Engineer: The target is a bacterial H-type lectin domain protein: MQYVTPFTSAARTTTGNSGDLSNKQHRGLHLVIDATAATSTPSVVFTIQGKDPVSGQYYTILASAAITGVSTTVLRVYPALTAAANATANDVLPQTWRVLATHGNANSLTYSVSACLIN

The starting binder is a nanobody: EVQLVESGGGVVQPGGSLRLSCAASGSTFGIEVMYWYRQAAGIERELIATILNGIPLYYVDSVKGRFTISRDNSENTMYLQMNSLRAEDTGLYYCAALDTNRGTDPNYWGQGTLVTVSS

Backbone model:
């Protein structure tokens, strides 16, 4: 089991990403988004992305619904899951992946994102 | 690089409608987040709507229910449908785009299209 933390807990007002993360030995991902405080009404979508090693372009594997307040959200990527929008993807986790946190406005959401890579 | 060109601005009476367009050209791969801003005379530029991959994420309270942001992914064109226009909606309307590989604030801006709401 490999544990990574794409975002440590912090209050954020702008879009950001985790940087490129490596997966050398695992098929899937169990990702937890823990939102612990909000100011006004933020709107943040968390996207698990893969990276094409040839072009360097990112592509979407799974995106959350917009997170607007205190909540805990789990995203799962694994082969043979029943796919469900904003929750699960029937897919493999590629060798290079990342998490993008897209902020729809400048309102603050305090969050961490943690992930377990799953065989 | 990316160029953004707005169109569709004009003069309209209160209660009228306009549809603004923002055409993106150039190296548009990776442009996943787009914005509409507006600026009235003597006021700082205001974010009014945000869209991620065709999904609206945010509207400022003053335009909710009246304005609709949308995007045609096949043509790299974003729209702002503005209904029930009011005098306070007068201003210069800008589109903006974020390359999520490069930063956390909009990297690209259009020149603006003027909207005047007057009787």
């Amino acid at each position: 089991m490999q544990y990574v933390t794409p975002f440590t807990s912090a209050a954020r007002t702008t879009t950001g990403n985790s940087g490129d993360l490596s997966n050398k030995q695992h098929r899937g991902l169990h990702l937890v988004i823990d939102a612990t405080a909000a100011t006004s009404t933020p709107s943040v979508v968390f996207t698990i992305q893969g990276k094409d090693p040839v072009s360097g372009q990112y592509y979407t594997i799974l995106a959350s619904a917009a997170i607007t307040g205190v909540s805990t959200t789990v995203l799962r990527v694994y082969p043979a899951l029943t796919a469900a929008a904003n929750a699960t993807a029937n897919d493999v986790l590629p060798q290079t992946w990342r998490v993008l946190a897209t902020h729809g406005n400048a309102n603050s959401l305090t969050y961490s994102v943690s992930a377990c890579l799953i065989n | 690089e990316v160029q953004l060109v707005e169109s569709g601005g004009g003069v309209v009476q209160p209660g009228g409608s306009l549809r603004l367009s923002c055409a993106a050209s150039g190296s548009t791969f990776g442009i996943e987040v787009m914005y509409w801003y507006r600026q009235a005379a003597g006021i700082e530029r205001e974010l009014i709507a945000t869209i991620l991959n065709g999904i609206p994420l945010y509207y400022v309270d003053s335009v909710k229910g009246r304005f609709t942001i949308s995007r045609d992914n096949s043509e790299n064109t974003m729209y702002l449908q503005m209904n029930s226009l009011r005098a306070e909606d007068t201003g210069l309307y800008y589109c903006a785009a974020l390359d999520t590989n490069r930063g956390t604030d909009p990297n690209y801006w259009g020149q603006g299209t003027l909207v005047t709401v007057s009787s």

How does it sit on the target?

Analyst: Every structure and outcome here is a computed prediction, with nothing measured. Numbering runs sequentially along each chain, not by an antibody scheme, and residues are the binder's unless marked as the target's.

In CDR1, Phe29 rests on target Gln57, Glu32 hydrogen-bonds to target Gln49, and Val33 meets target Thr102. In CDR2, Thr50 hydrogen-bonds to the backbone of target Gly104, while Leu52 and Leu57 together cover the target's Val45, Thr102 and Gly104. The Leu57 backbone bonds to target Ser43. Tyr58 lies against target Gly104 and Asn105, and framework Leu47 also touches that asparagine.

In CDR3, Leu98 and Thr104 contact target Thr15. Thr100 leans on target Leu100 and bonds through its backbone to target Asn17. Asn101 touches target Tyr58 and hydrogen-bonds to target Arg98.

Engineer: The first step is Thr50→Leu/Leu57→Thr. Is binding stronger or weaker?

Analyst: Much weaker, by prediction. Leucine lacks the hydroxyl that Thr50 offers the backbone of target Gly104, and threonine at 57 brings less nonpolar surface to target Val45. Either could matter, but the variant has no reliable pose to show it.

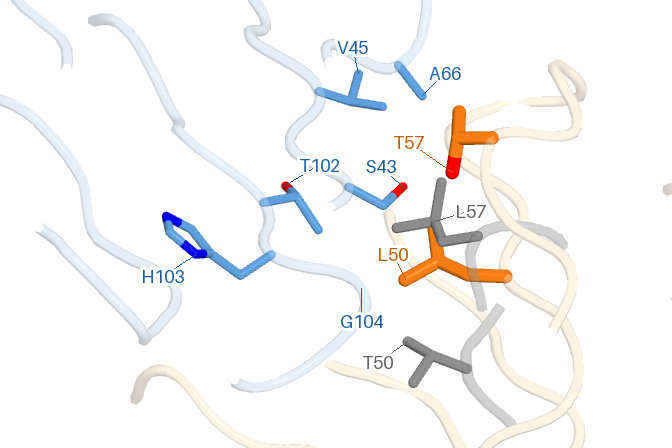
Thr50→Leu/Leu57→Thr near target Ser43, Val45 and Gly104, with old side chains gray, new ones orange and target residues blue. Dashes in these pictures mark polar contacts in a single prediction; the discussion ignores those that don't recur across predictions.

Engineer: How does Val33→Thr/Leu52→His/Thr100→Ile rank against the running best?

Analyst: Below it in predicted binding. Val33 and Leu52 both touch target Thr102, and making them more polar may spoil that packing. Thr100, beside target Leu100, changes too, and with the new placement uncertain I cannot separate their effects.

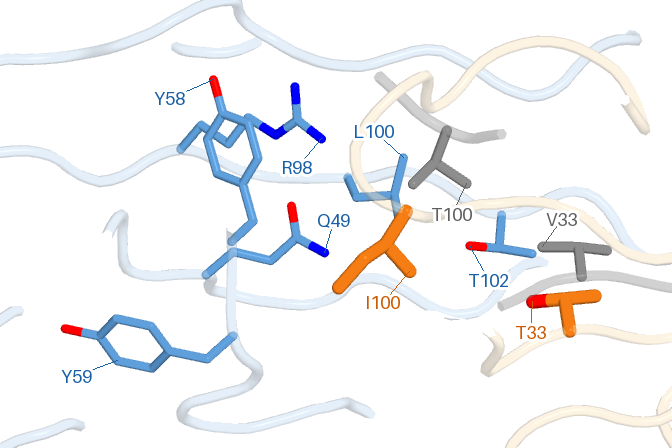
Val33→Thr/Thr100→Ile with target Arg98, Leu100 and Thr102.

Engineer: Is Leu98→Tyr/Thr104→Met a gain or a loss?

Analyst: A predicted loss. Both original residues sit against target Thr15, and both replacements are larger. Crowding is plausible, though the new contacts are unresolved.

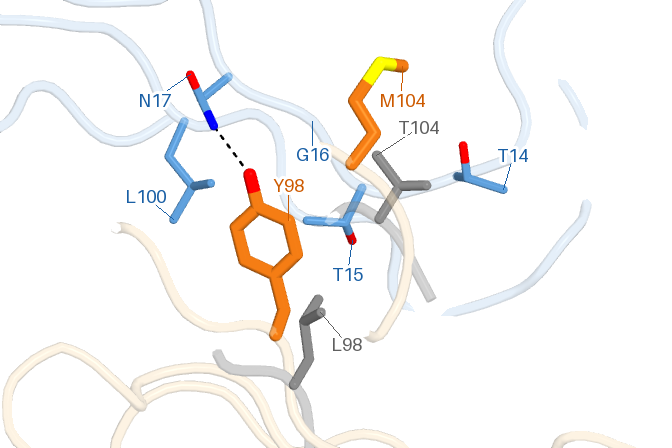
Leu98→Tyr/Thr104→Met beside target Thr14, Thr15 and Asn17.

Engineer: What impact does Thr104→Ile have on binding strength?

Analyst: Predicted strength is essentially unaffected, so the starting design stays. Isoleucine rests on target Thr15 as threonine does. Both branch close to the backbone, and exchanging the hydroxyl for hydrocarbon seems to bring no net benefit.

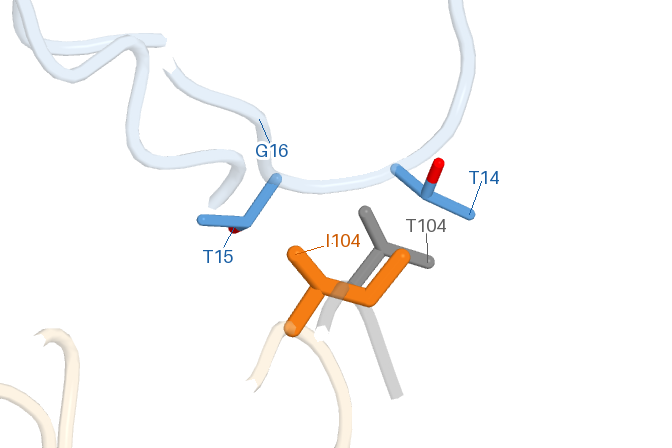
Thr104→Ile beside target Thr14, Thr15 and Gly16.

Engineer: How would binding shift with Tyr58→Arg?

Analyst: It is expected to weaken sharply. A neutral ring against target Gly104 and Asn105 gives way to a long, charged chain, and no dependable pose emerges. That spot may be a poor home for a positive charge.

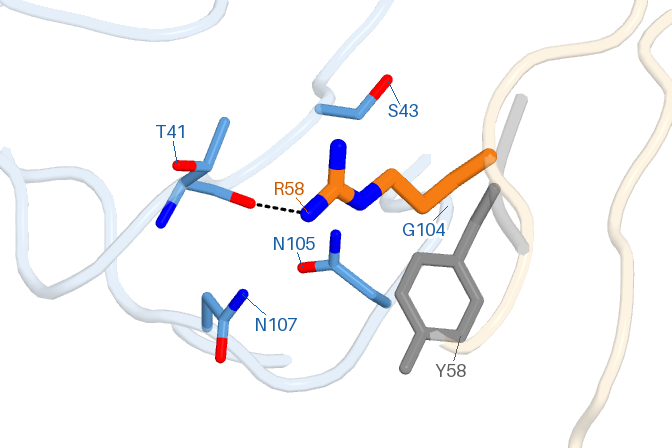
Tyr58→Arg near target Ser43, Gly104 and Asn105.

Engineer: Which word fits binding with Thr104→Ser, stronger or weaker?

Analyst: Stronger, in the prediction, and this becomes the running best. Threonine presses against target Thr15, whereas serine only grazes target Thr14 and Thr15. Lighter contact does not itself explain a gain, but removing a methyl group may let CDR3 settle more comfortably.

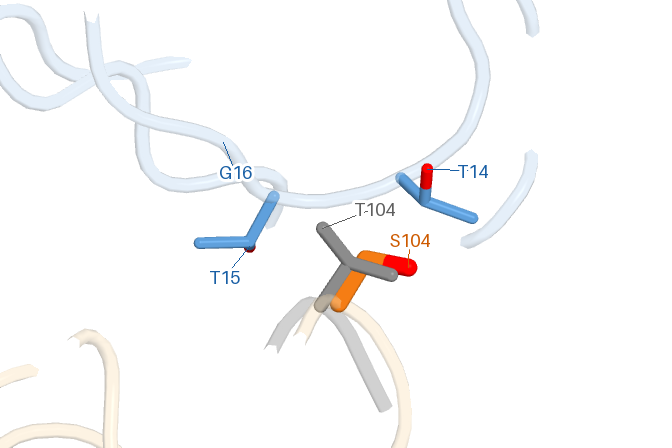
Thr104→Ser beside target Thr14, Thr15 and Gly16.

Engineer: Where does Thr50→Gln/Ser104→Thr rank against that design?

Analyst: Far below it in predicted binding, with no trustworthy placement. It undoes the helpful serine mutation and lengthens residue 50. Glutamine can hydrogen-bond, but it may reach too far to reproduce threonine's close fit to the backbone of target Gly104.

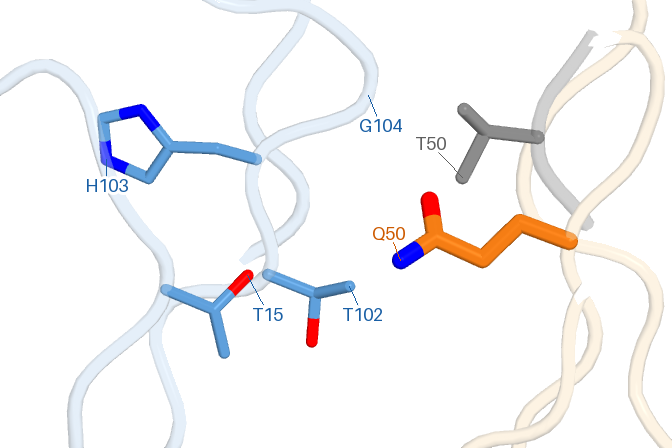
Thr50→Gln with target Thr102, His103 and Gly104.

Engineer: Would you call Phe29→Val/Leu98→Glu a gain or a loss?

Analyst: A large predicted loss. Valine removes the ring lying on target Gln57, and glutamate puts a charge where leucine meets target Thr15. Shielding an unpaired charge from water is costly, though without a settled pose that is only one candidate cause.

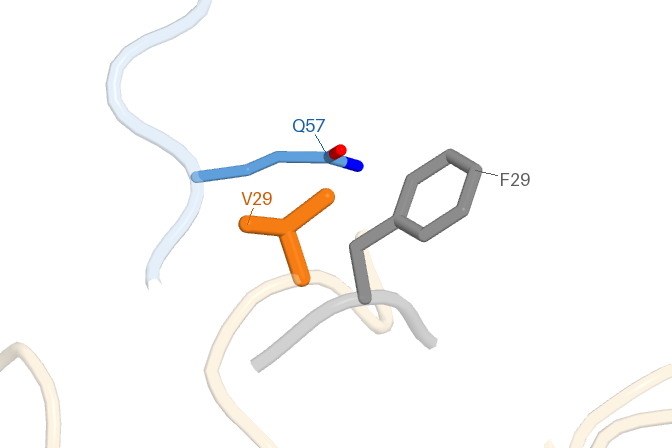
Phe29→Val beside target Gln57.

Engineer: Identify the impact of Leu98→Arg on binding.

Analyst: Computed binding strength falls steeply. Leucine sits firmly against target Thr15, while arginine hardly touches it, and the backbone hydrogen bond from Thr100 to target Asn17 disappears. This suggests that Leu98 helps position the neighbouring loop as well as making its own contact.

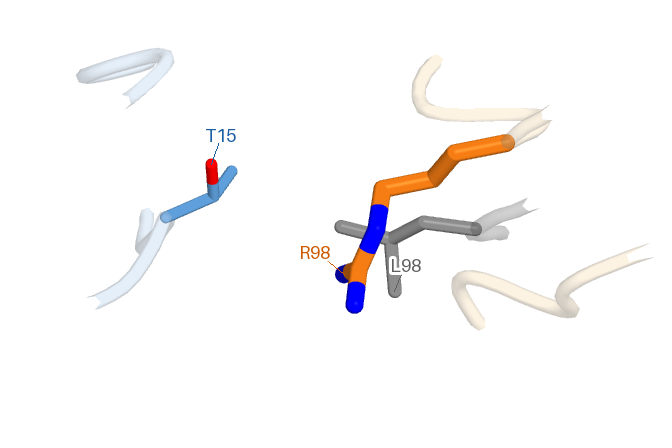
Leu98→Arg beside target Thr15.

Engineer: How would binding move if the binder took on Glu32→Lys/Thr50→Val/Leu98→Ile?

Analyst: It would weaken greatly, the prediction says. Lysine reverses the charge facing target Gln49, valine removes the hydroxyl by target Gly104, and isoleucine moves the branch point against target Thr15. Even similar shapes can differ in useful chemistry, but the pose is too uncertain to assign blame.

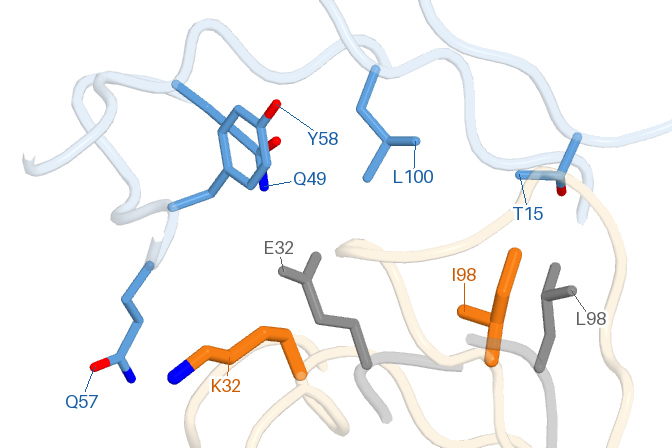
Glu32→Lys/Leu98→Ile with target Thr15, Gln49 and Leu100.

Engineer: Stronger or weaker with Phe29→Ala/Tyr35→Phe/Leu98→Gly?

Analyst: Far weaker, as modelled, and the binder finds no clear position. Alanine and glycine strip away the bulk that meets target Gln57 and Thr15, and glycine may also loosen CDR3. Tyr35 has no steady target contact beforehand, although losing its hydroxyl could still contribute.

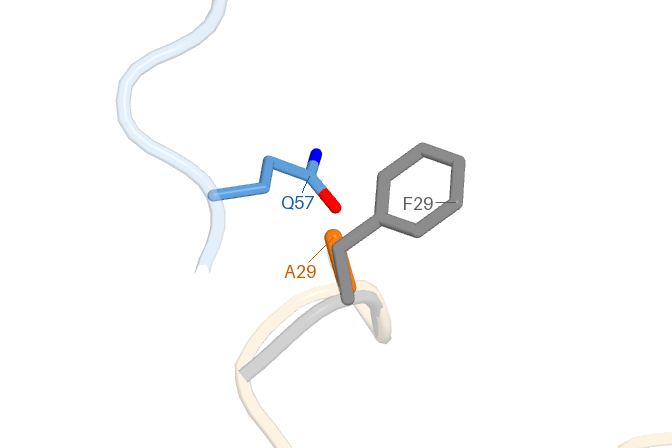
Phe29→Ala beside target Gln57, with the variant laid onto the earlier design's pose.

Engineer: How should Phe29→Ser/Thr50→Ser/Asn101→Ile be ranked?

Analyst: Far below the running best in predicted binding. Residue 29 loses its ring at target Gln57, and isoleucine's side chain cannot hydrogen-bond to target Arg98 as asparagine can. Serine at 50 keeps a hydroxyl, but whether it still reaches target Gly104 is unresolved.

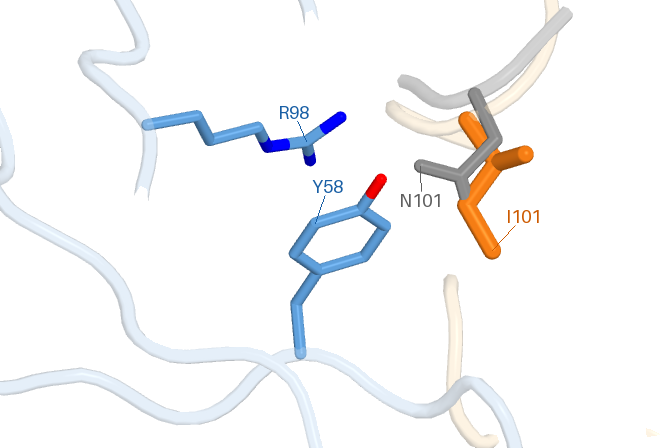
Asn101→Ile beside target Tyr58 and Arg98.

Engineer: In your view, is Val33→Asn/Thr100→His/Asn101→Ile a gain or a loss?

Analyst: A heavy loss, by prediction. It brings a polar amide to the packing at target Thr102, a bulky ring to target Leu100, and hydrocarbon to target Arg98. Each is a possible mismatch, judging from the old contacts, since the new ones cannot be trusted.

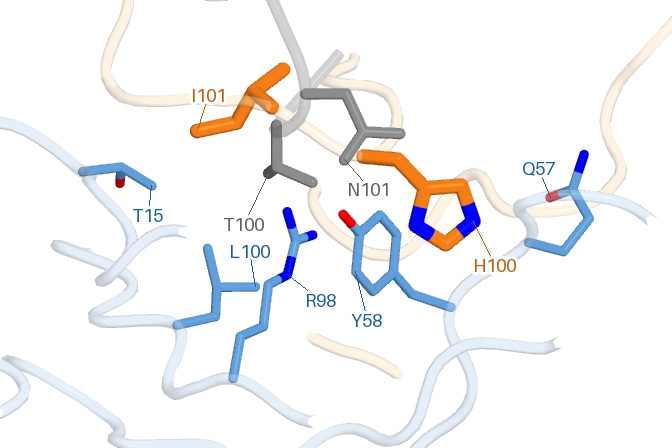
Thr100→His/Asn101→Ile with target Tyr58, Arg98 and Leu100.

Engineer: What does Tyr58→Ala/Arg102→Lys do to binding strength?

Analyst: Predicted strength increases, and both mutations join Ser104 in the running best. Alanine still touches target Gly104 and Asn105, so those contacts do not need a ring, although Leu47 loses its contact with target Asn105. Residue 102 has no steady target contact before or after. A small, neutral residue 58 may seat CDR2 more easily, but an indirect effect of lysine remains possible.

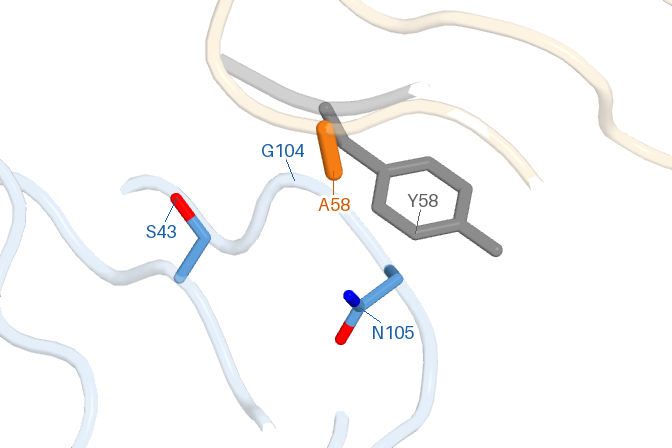
Tyr58→Ala near target Ser43, Gly104 and Asn105.

Engineer: How would binding respond to Leu57→Arg/Asn101→Glu?

Analyst: It is predicted to weaken severely. Leu57 now lies on target Thr102 and Gly104, where a charged chain may fit badly. Glutamate might seem a natural partner for target Arg98, but there is no convincing pose to support such a salt bridge.

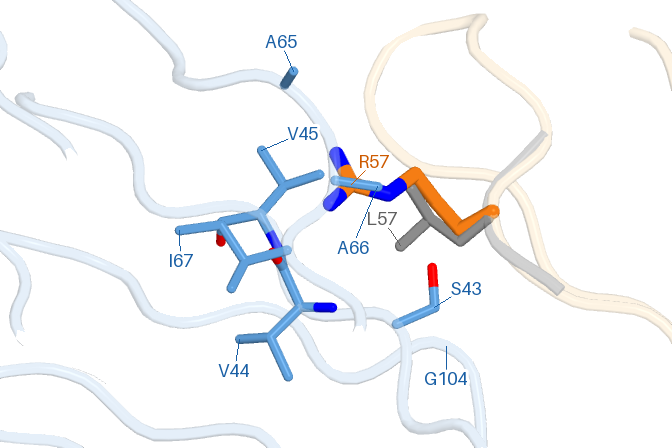
Leu57→Arg near target Ser43, Val45 and Gly104, with the variant laid onto the earlier design's pose.

Engineer: Is binding stronger or weaker with Phe29→Tyr/Ile55→Arg/Leu57→Ile?

Analyst: Stronger, as computed, and all three are carried forward. Ile55 has no steady target contact, whereas Arg55 lies along target Val45 and Ala65 and hydrogen-bonds to target Asn86 and the backbone of target Ser64. That uses both arginine's hydrocarbon stem and its polar tip.

Ile57 keeps the backbone bond to target Ser43 and adds target Val45 to its packing, while Tyr29 stays on target Gln57. Leu47 regains target Asn105 as Ala58 loses it, and Asn101 leaves target Tyr58. The arginine's reach is an attractive explanation, but no step isolates it.

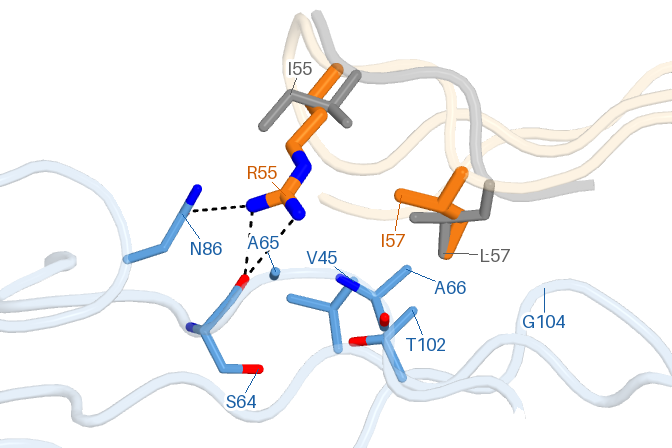
Ile55→Arg/Leu57→Ile with target Val45, Ser64, Ala65 and Asn86.

Engineer: Where does Tyr35→Arg/Thr50→Ser/Leu98→Tyr stand against the running best?

Analyst: Far below it in predicted binding. Tyr35 only brushes target Thr15, while Arg35 hydrogen-bonds to it and to the backbones of target His103 and Gly104. Ser50 and Tyr98 keep their predecessors' contacts, Asp105 engages target Thr15, and the Thr100 backbone gains a bond to target Arg98.

However, Thr100 loses its bond to target Asn17, Asn101 loses its bond to target Arg98, and Ile57 leaves target Thr102. The new hydrogen bonds apparently fail to compensate for disturbing the existing arrangement.

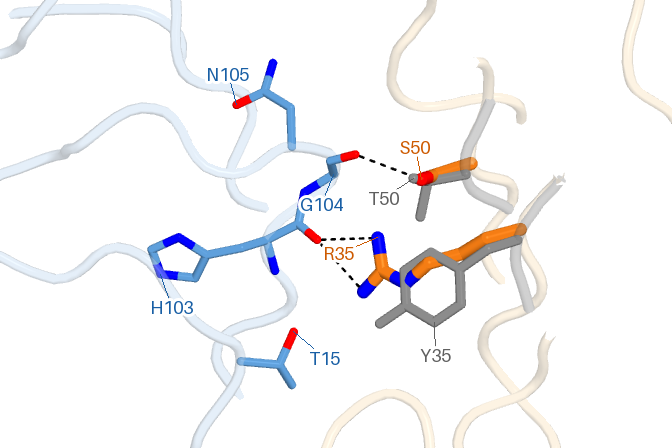
Tyr35→Arg/Thr50→Ser with target Thr15, His103 and Gly104.

Engineer: Is Tyr29→His/Glu32→Leu/Asp105→Glu a gain or a loss?

Analyst: Seemingly neither: predicted binding is about level, and the running best stays. Histidine keeps a ring on target Gln57. Leucine gives up the hydrogen bond to target Gln49, only skimming it and target Leu100, and residue 105 loses its faint touch on target Thr14. Asn101 regains target Tyr58 while Ile57 leaves target Thr102. The Glu32 bond looks dispensable in this combination.

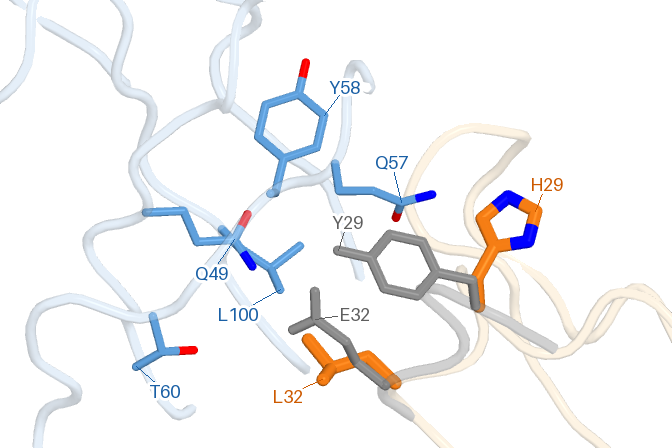
Tyr29→His/Glu32→Leu with target Gln49, Gln57 and Leu100.

Engineer: Which design is best overall?

Analyst: The one carrying Phe29→Tyr/Ile55→Arg/Leu57→Ile/Tyr58→Ala/Arg102→Lys/Thr104→Ser. Its predicted binding is far better than the starting design's, with moderate confidence in the modelled interface.

Its sequence is: EVQLVESGGGVVQPGGSLRLSCAASGSTYGIEVMYWYRQAAGIERELIATILNGRPIAYVDSVKGRFTISRDNSENTMYLQMNSLRAEDTGLYYCAALDTNKGSDPNYWGQGTLVTVSS

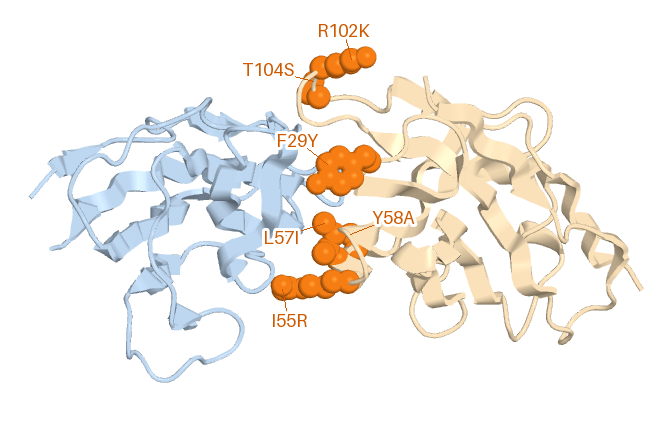
The final complex, with the target pale blue, the binder pale orange and side chains that differ from the start as orange spheres.

Engineer: What does this target want from a binder?

Analyst: The predictions favor nonpolar side chains at 33, 52 and 57 over the target's Val45 and Thr102, with Thr50's small hydroxyl-bearing side chain at the backbone of target Gly104. Around that core they favor a ring at 29, arginine at 55 reaching target Ser64 and Asn86, and a small, neutral residue at 58. Most of these preferences come from combined mutations, so they remain inferences.

In CDR3 they favor Leu98 against target Thr15 and a small serine at 104, both supported by single mutations, along with hydrogen bonds from the Thr100 backbone to target Asn17 and from Asn101 to target Arg98.

They argue most directly against arginine at 58 or 98, and more tentatively against replacing Thr50 or Asn101 or removing the ring at 29. They also disfavor adding hydrogen bonds at the expense of those that CDR3 already makes.